# Side-chain swaps in a minibinder against a Penicillium hemerythrin-like protein

The target is a hemerythrin-like domain-containing protein from Penicillium, possibly represented here by a single domain. Its site is a largely hydrophobic helical surface, bordered by arginines and a loop. All structures and all verdicts on binding are computed rather than measured.

Target sequence: MNRITHTISADHRDLAQCYHRIIDATDENGQTCHQNQFTWQLARHLVGEEVVLFPAMEKYIRDDPVIDEEQQDFHPHPHQQIKEKLEIFQDLHCSDPRFVPTITDLMDDLAVHIHTEETLDLVKLESAITAEESDRLARSFCRTKWFAPTRAHPSMPDRPPYATAAALITAPLDRLKDLFCWWPDPDLYLGPEQEE

Starting binder, an 88-residue design with three helices: GPFDKLKKLFSKIFKAVDKYVSEDISEEERDKTFDEYEKLMIELDEAFEKLKKAGALNNENKEDFLKMYKEVIDEDKKLMDKIKRLAQ

Structure prediction before any mutation:
Amino acid sequence: MNRITHTISADHRDLAQCYHRIIDATDENGQTCHQNQFTWQLARHLVGEEVVLFPAMEKYIRDDPVIDEEQQDFHPHPHQQIKEKLEIFQDLHCSDPRFVPTITDLMDDLAVHIHTEETLDLVKLESAITAEESDRLARSFCRTKWFAPTRAHPSMPDRPPYATAAALITAPLDRLKDLFCWWPDPDLYLGPEQEE
Amino acid sequence: GPFDKLKKLFSKIFKAVDKYVSEDISEEERDKTFDEYEKLMIELDEAFEKLKKAGALNNENKEDFLKMYKEVIDEDKKLMDKIKRLAQ
């Protein structure tokens, strides 16, 4: 049996490791590879939280008569700044002087989010649900990540069922765009739509 | 062309999601539509791997790829606009 807190925390450890690989990389191929991996992992993780974890917190923590009203105000929409910074970072070339400052700034925000989520929100959620419900949430989170967009989209709806539908049509496009990592000619790069 | 199968897969994916958000869809049919989507995404990943292994991502195919890409983006924008309106 899996637990949602273990599944979420494992993602957080993987994200931290990927961040350090970006910082520690000694060549551009390594920096770009780890940048793409980080973006892929974080984008999917955030959607999984928005579609699965946050609704569960609202359902089980908000309806728990023991949890007072002030504690119930800790959860709405924490991802927007992280998604905006990831959108910037995902499109930076590793030679851009903003590359390291952008990911470092993102990780500062992400670290605060992770700390609050692991030490407060997930503890409250796990105390309010059964082992069977925790296992169901963990499986749902992993399934959602499988079909989540692999890039940041801050303007996308973030609540079911519309978040799910938006994710479903965005994920294949992100995978198509990810093919540019395999393209030998940088002139094919289809950056921001400013030129259209 | 080398991207025709890919274009057809995207059209099927968008059609499945359009059905997923239709006003008349039952919960059971929505679940069935999601299962169809999963199958199509597996086929999409397989098609991507074939194109990479065949070396189809090259300058000779550049114009065909950009044409397919623009058609897919246009179709996605129309459906995303619908989804965003429903989400309000």
């Amino acid at each position: 049996m899996n637990r949602i807190t273990h599944t979420i925390s494992a993602d957080h450890r993987d994200l931290a490791q990927c961040y350090h690989r970006i910082i520690d990389a000694t060549d551009e191929n390594g920096q770009t590879c780890h940048q793409n991996q980080f973006t892929w992992q974080l984008a999917r993780h955030l959607v999984g939280e928005e579609v699965v974890l946050f609704p569960a917190m609202e359902k089980y923590i908000r309806d728990d008569p023991v949890i007072d009203e002030e504690q119930q105000d800790f959860h709405p929409h924490p991802h927007q700044q992280i998604k905006e910074k990831l959108e910037i970072f995902q499109d930076l070339h590793c030679s851009d002087p903003r590359f390291v400052p952008t990911i470092t700034d993102l990780m500062d925000d992400l670290a605060v989010h992770i700390h609050t989520e692991e030490t407060l929100d997930l503890v409250k959620l796990e105390s309010a649900i059964t082992a069977e419900e925790s296992d169901r949430l963990a499986r749902s989170f992993c399934r959602t990540k499988w079909f989540a967009p692999t890039r940041a989209h801050p303007s996308m709806p973030d609540r079911p069922p519309y978040a799910t539908a938006a994710a479903l049509i965005t994920a294949p496009l992100d995978r198509l765009k990810d093919l540019f990592c395999w393209w030998p000619d940088p002139d094919l790069y289809l950056g921001p739509e400013q030129e259209e | 062309g080398p991207f025709d199968k890919l274009k057809k897969l995207f059209s099927k994916i968008f059609k499945a999601v359009d059905k997923y958000v239709s006003e008349d869809i039952s919960e059971e049919e929505r679940d069935k539509t999601f299962d169809e989507y999963e199958k199509l995404m597996i086929e999409l990943d397989e098609a991507f791997e074939k194109l990479k292994k065949a070396g189809a991502l090259n300058n000779e195919n550049k114009e065909d790829f950009l044409k397919m890409y623009k058609e897919v983006i246009d179709e996605d924008k129309k459906l995303m606009d619908k989804i965003k309106r429903l989400a309000q």

Residues numbered above 140 belong to the target, and all others named belong to the binder. Each step is compared with the parent sequence, the best design so far.

## 1. Position 57

The first swap puts isoleucine in place of Leu57, a loop residue resting on Leu179 and Trp183. Predicted binding is unchanged, and the parent sequence stays. Isoleucine keeps both partners, as suits its similar size and hydrophobicity.

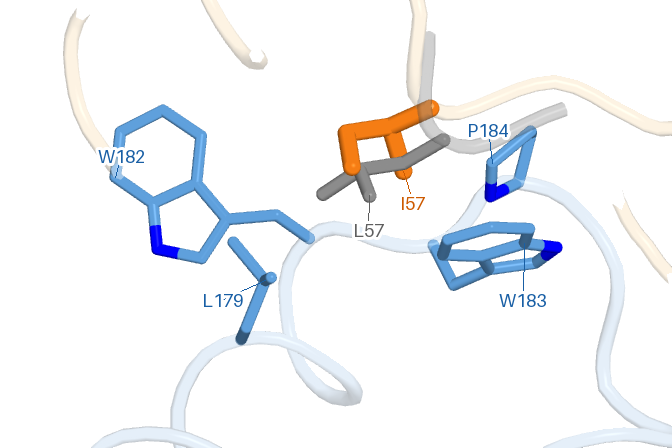
Isoleucine (orange) in place of Leu57 (gray), with target residues including Leu179 and Trp183 in blue. These views use one predicted model apiece and draw its polar contacts as dashes; the text follows the consensus of the predictions, so the two can differ.

## 2. Position 45

Glutamate is tried in place of Asp45, which forms a salt bridge from helix 2 to Arg175. The variant is a comparable predicted binder and is not retained. The bridge persists, suggesting that either acid can reach.

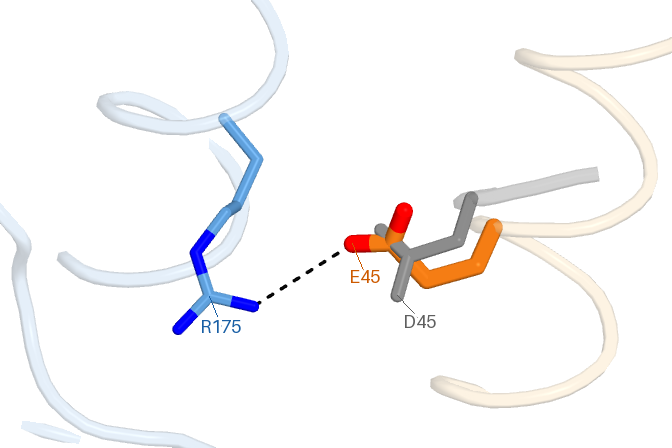
Glutamate in place of Asp45, beside Arg175.

## 3. Positions 35, 65 and 87

This step puts glutamine in place of Asp35, leucine in place of Phe65 and proline in place of Ala87. Asp35 pairs with Arg143, Phe65 contacts Leu176, Phe180 and Trp183, and Ala87 meets Pro157 and Tyr162. The combination is predicted to hinder binding and is discarded. Gln35 loses the salt bridge, Leu65 loses Leu176, and Pro87 trades its packing for a backbone hydrogen bond to Tyr162. Any of these could contribute.

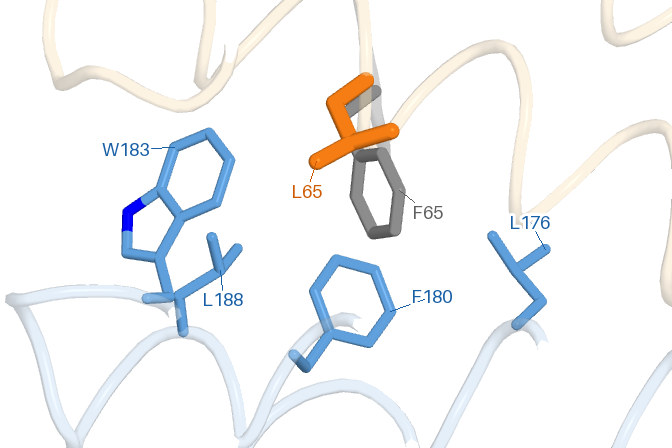
Leucine in place of Phe65, with Leu176, Phe180 and Trp183.

## 4. Positions 62 and 65

Leucine in place of Phe65 now accompanies arginine in place of Lys62, which pairs with Asp185 and touches Leu188. The pair is predicted to be neutral, leaving the parent sequence standing. Arg62 has no lasting contact and Leu65 keeps only Phe180. The lost contacts appear dispensable, which points toward positions 35 or 87 in step 3.

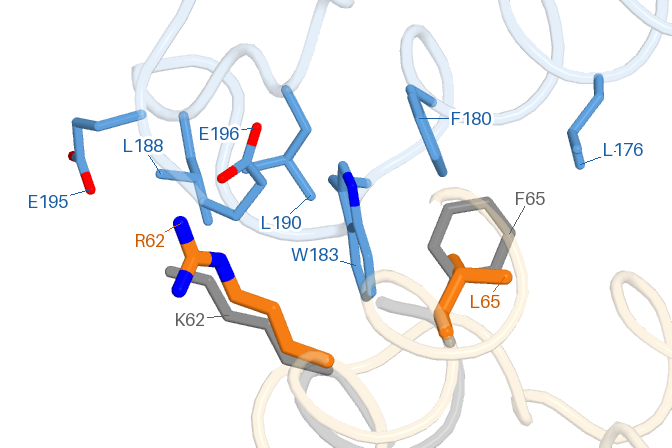
Leucine in place of Phe65 and arginine in place of Lys62, near Phe180, Trp183 and Leu188.

## 5. Positions 38 and 87

Arginine in place of Glu38, which pairs with Arg143 and touches Phe147, comes with valine in place of Ala87, the neighbor of Pro157 and Tyr162. The model expects binding to fall, and both are dropped. The complex is too uncertain to assign contacts. Repulsion from Arg143 is plausible, as is crowding at position 87.

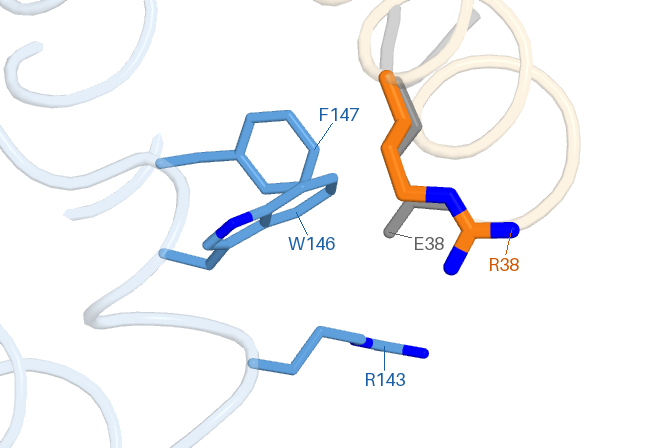
Arginine in place of Glu38, with Arg143, Trp146 and Phe147.

## 6. Position 20

Isoleucine is tested in place of Tyr20, which lies in helix 1 against Thr164 and Ala165. Predicted binding weakens, so tyrosine stays. Ile20 only grazes Leu168, and probably lacks the reach to cover the ring's patch.

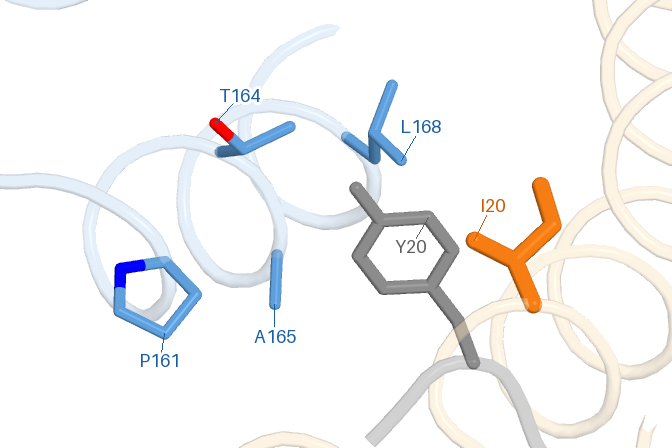
Isoleucine in place of Tyr20, near Thr164, Ala165 and Leu168.

## 7. Positions 49 and 73

The swaps are leucine in place of Glu49, which has no persistent target contact, and serine in place of Ile73, which touches Leu173. The result is a stronger predicted binder and becomes the parent sequence. Leu49 remains off the interface and Ser73 still meets Leu173. Met41 and Ile42 gain Trp146, but similar shifts accompany neutral step 1, so the contacts leave the gain unexplained.

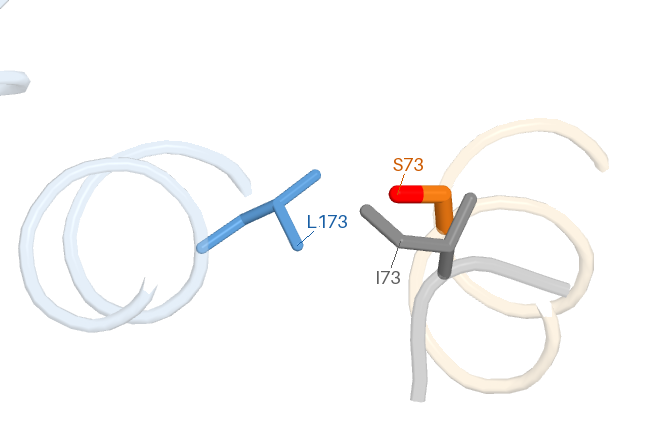
Serine in place of Ile73, beside Leu173.

## 8. Positions 10, 42 and 76

This step puts tyrosine in place of Phe10, lysine in place of Ile42 and tyrosine in place of Asp76. The old residues contact Pro172 and Leu176, Trp146, and Leu173, respectively. The set is predicted to hinder binding and is dropped. Tyr10 adds a hydrogen bond to the Pro172 backbone and Tyr76 one to Thr170, while Lys42 leaves Trp146. The new bonds may not repay the burial of polar groups or the lost packing.

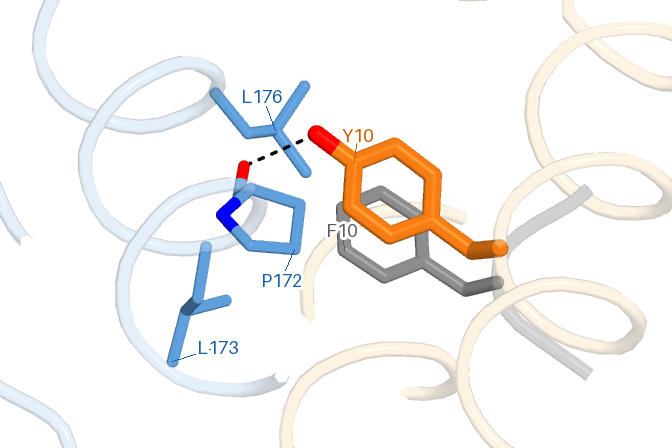
Tyrosine in place of Phe10, with Pro172, Leu173 and Leu176.

## 9. Position 80

Arginine is tried in place of Met80, which lies in helix 3 against Ala166 and Ile169. The swap is predicted to be highly beneficial and joins the parent sequence. Arg80 hydrogen-bonds to His153 and contacts Met156, Ile169 and Thr170, while Ile83 gains Met156 and Pro157. Arginine's long stem and polar tip probably let it span the target's helix and loop.

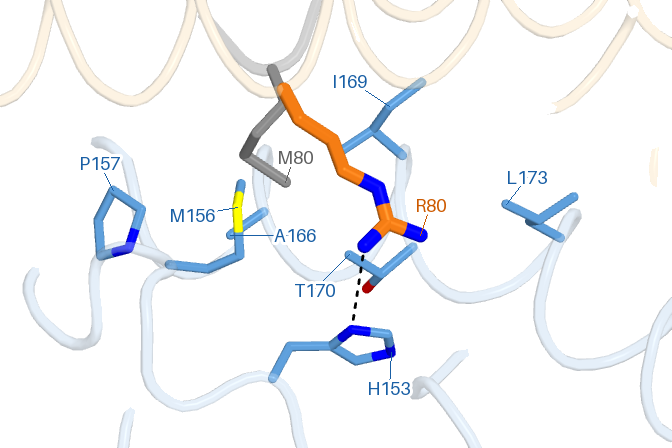
Arginine in place of Met80, with His153, Met156, Ile169 and Thr170.

## 10. Position 31

Glutamate goes in place of Asp31, which makes no stable contact with the target. The model expects binding to hold, and the parent sequence stays. Glu31 also lies clear of the target, which likely explains the tolerance.

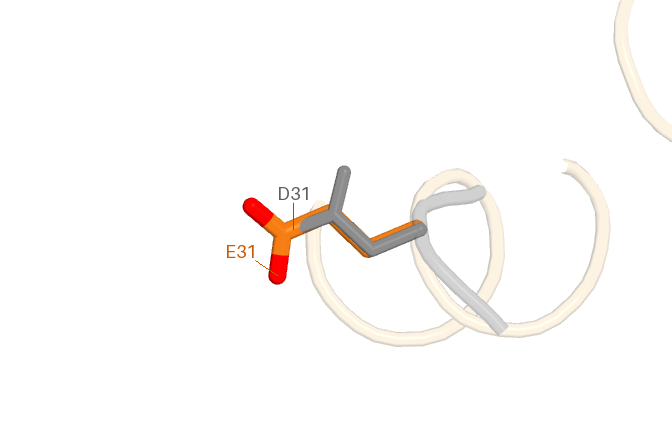
Glutamate in place of Asp31, with no target residue close enough to draw.

## 11. Position 87

Tyrosine is tested in place of Ala87, which meets Pro157 and Tyr162 from the end of helix 3. Predicted binding weakens, so alanine remains. The partners are unchanged and offer no explanation, though the setbacks involving proline and valine also fit a preference for a small residue.

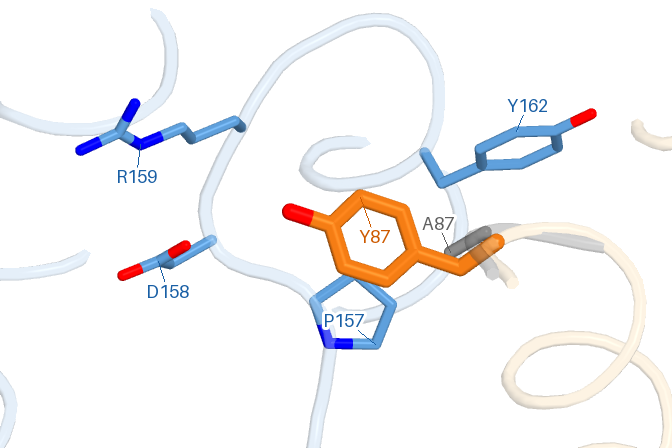
Tyrosine in place of Ala87, near Pro157 and Tyr162.

## 12. Positions 31, 62 and 84

Glutamate in place of the non-contacting Asp31 joins arginine in place of Lys62, now touching Trp183, and isoleucine in place of Lys84, which hydrogen-bonds to Ser155 and contacts Met156. The variant is a comparable predicted binder and is not retained. Glu31 stays clear, Arg62 keeps Trp183, and Ile84 keeps only Met156. The Ser155 bond therefore seems optional.

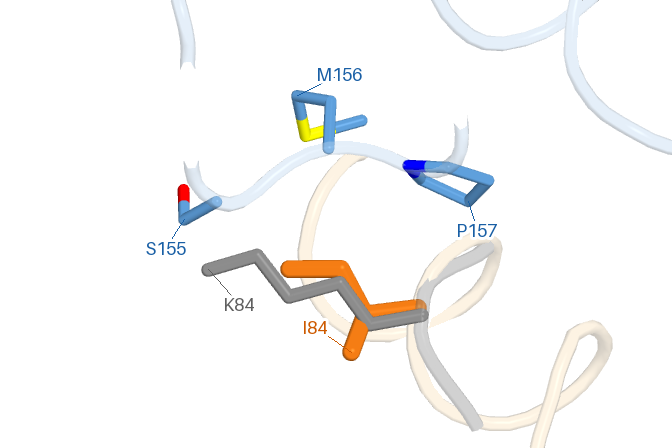
Isoleucine in place of Lys84, with Ser155, Met156 and Pro157.

## 13. Positions 52, 68 and 80

This step puts tyrosine in place of Lys52, phenylalanine in place of Met68 and methionine in place of Arg80. Lys52 contacts Leu179 and Trp182, Met68 touches Leu176, and Arg80 spans His153 to Thr170. The swaps are predicted to hinder binding and are discarded. Tyr52 shifts to Pro186, Asp187 and Leu190, Phe68 keeps Leu176, and Met80 returns to Ala166 and Ile169. Given step 9, losing arginine's reach is the likeliest cause.

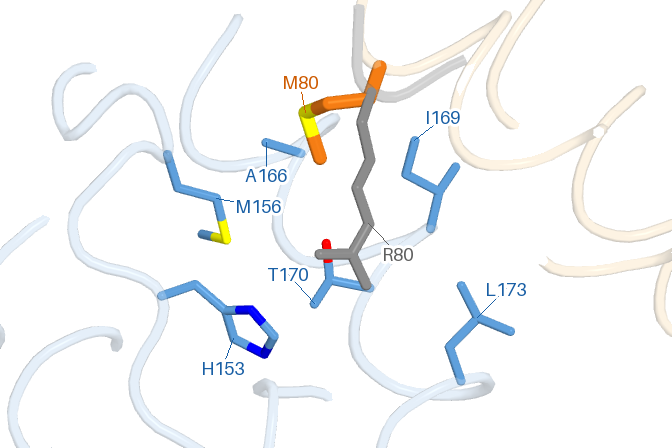
Methionine in place of Arg80, with His153, Met156, Ala166 and Ile169.

## 14. Positions 34, 57 and 79

The swaps are leucine in place of Phe34, tyrosine in place of Leu57 and tyrosine in place of Leu79. The old residues contact Phe147 and Leu168, Leu179 and Trp183, and Ile169, respectively. The set is predicted to be beneficial and enters the parent sequence. Leu34 adds Arg143, Tyr57 moves to Phe180, and Tyr79 keeps Ile169. Elsewhere, Phe14 gains Pro172 and Asp35 pairs with Arg143. The overall fit may improve, but no single swap can be credited.

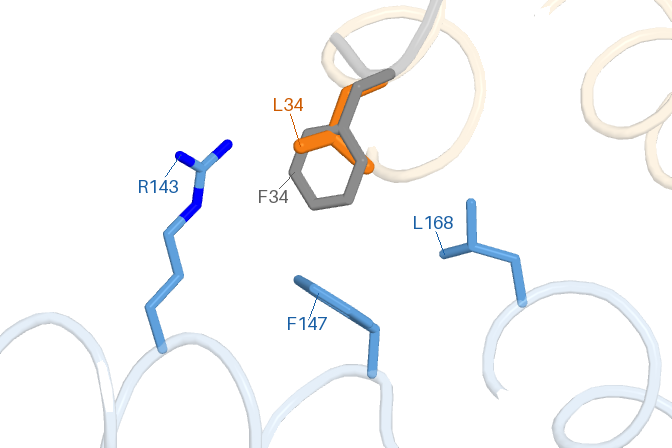
Leucine in place of Phe34, with Arg143, Phe147 and Leu168.

## 15. Position 76

Serine is tried in place of Asp76, which touches Leu173. The model expects binding to fall, so aspartate stays. Ser76 still meets Leu173, but Phe14 loses Pro172, Tyr57 loses Phe180 and Tyr69 loses Leu173. Aspartate may help position the surrounding interface, an inference compatible with step 8.

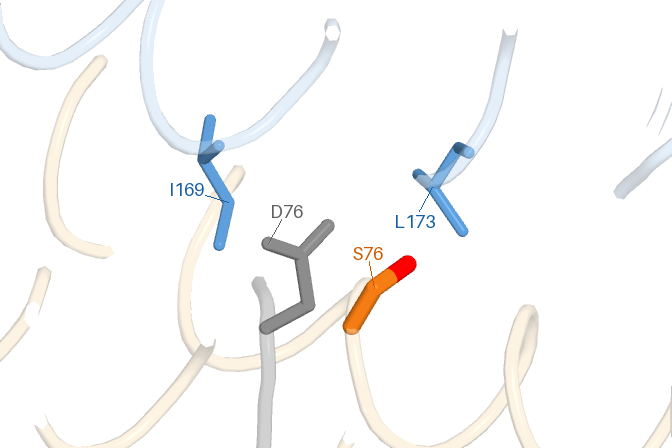
Serine in place of Asp76, near Ile169 and Leu173.

## 16. Positions 83 and 84

Methionine in place of Ile83, which contacts Met156, Pro157, Ala165 and Ile169, comes with tyrosine in place of Lys84, the partner of Ser155 and Met156. Predicted binding weakens, and neither is kept. Tyr84 spreads onto Pro157 and Ala166, but Met83 touches only Ala165 and Ala166, and Arg80 loses Met156. Branched isoleucine may fill the space between loop and helix better.

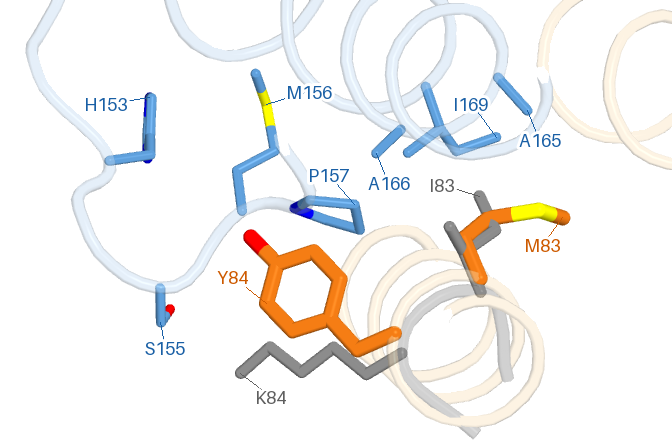
Methionine in place of Ile83 and tyrosine in place of Lys84, with Met156, Pro157, Ala165 and Ala166.

## 17. Positions 41, 57 and 80

This step puts phenylalanine in place of Met41, leucine in place of Tyr57 and leucine in place of Arg80. Met41 contacts Trp146, Ala171, Pro172 and Arg175, while Tyr57 meets Phe180. Arg80 lies against Met156, Ile169 and Thr170, here without the His153 bond. The variant is a weaker predicted binder and is dropped. Phe41 trades Trp146 for Phe147, Leu57 keeps Phe180, and Leu80 touches only Met156 and Ala166. Losing arginine is again a plausible cause, though not isolated.

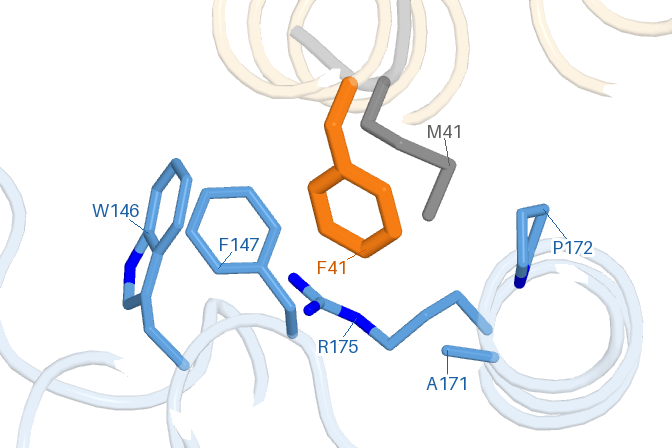
Phenylalanine in place of Met41, with Trp146, Phe147, Pro172 and Arg175.

## What the target wants from a binder

The best design emerges from step 14 and carries Leu34, Leu49, Tyr57, Ser73, Tyr79 and Arg80. It is predicted to bind far better than the start, with a confidently modelled interface.

Final sequence: GPFDKLKKLFSKIFKAVDKYVSEDISEEERDKTLDEYEKLMIELDEAFLKLKKAGAYNNENKEDFLKMYKEVSDEDKKYRDKIKRLAQ

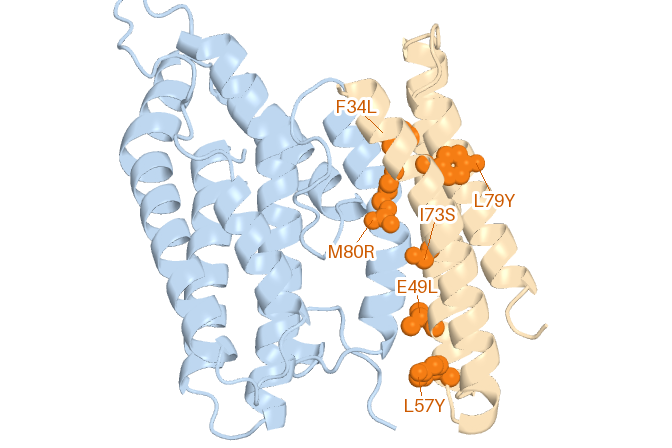
The final complex, with the target in pale blue, the binder in pale orange and side chains that differ from the start as orange spheres.

The predictions favor hydrophobic cover over the target's Leu168, Ile169, Pro172 and Leu176, supplied by binder residues including Phe10, Phe14, Val17, Tyr37, Met41 and Phe48, most never varied alone. Acids at positions 35, 38 and 45 complement Arg143 and Arg175, and either acid serves at 45.

The clearest predicted preference is for long, polar-tipped arginine at 80, reaching the target's loop. Single swaps also favor an aromatic ring at 20, aspartate at 76 and small alanine at 87, while combined swaps more tentatively support isoleucine at 83. Positions 31 and 62 accept conservative changes. The predictions argue against shortening residues 20, 76 or 80, enlarging 87 and, less certainly, removing the acids that face Arg143.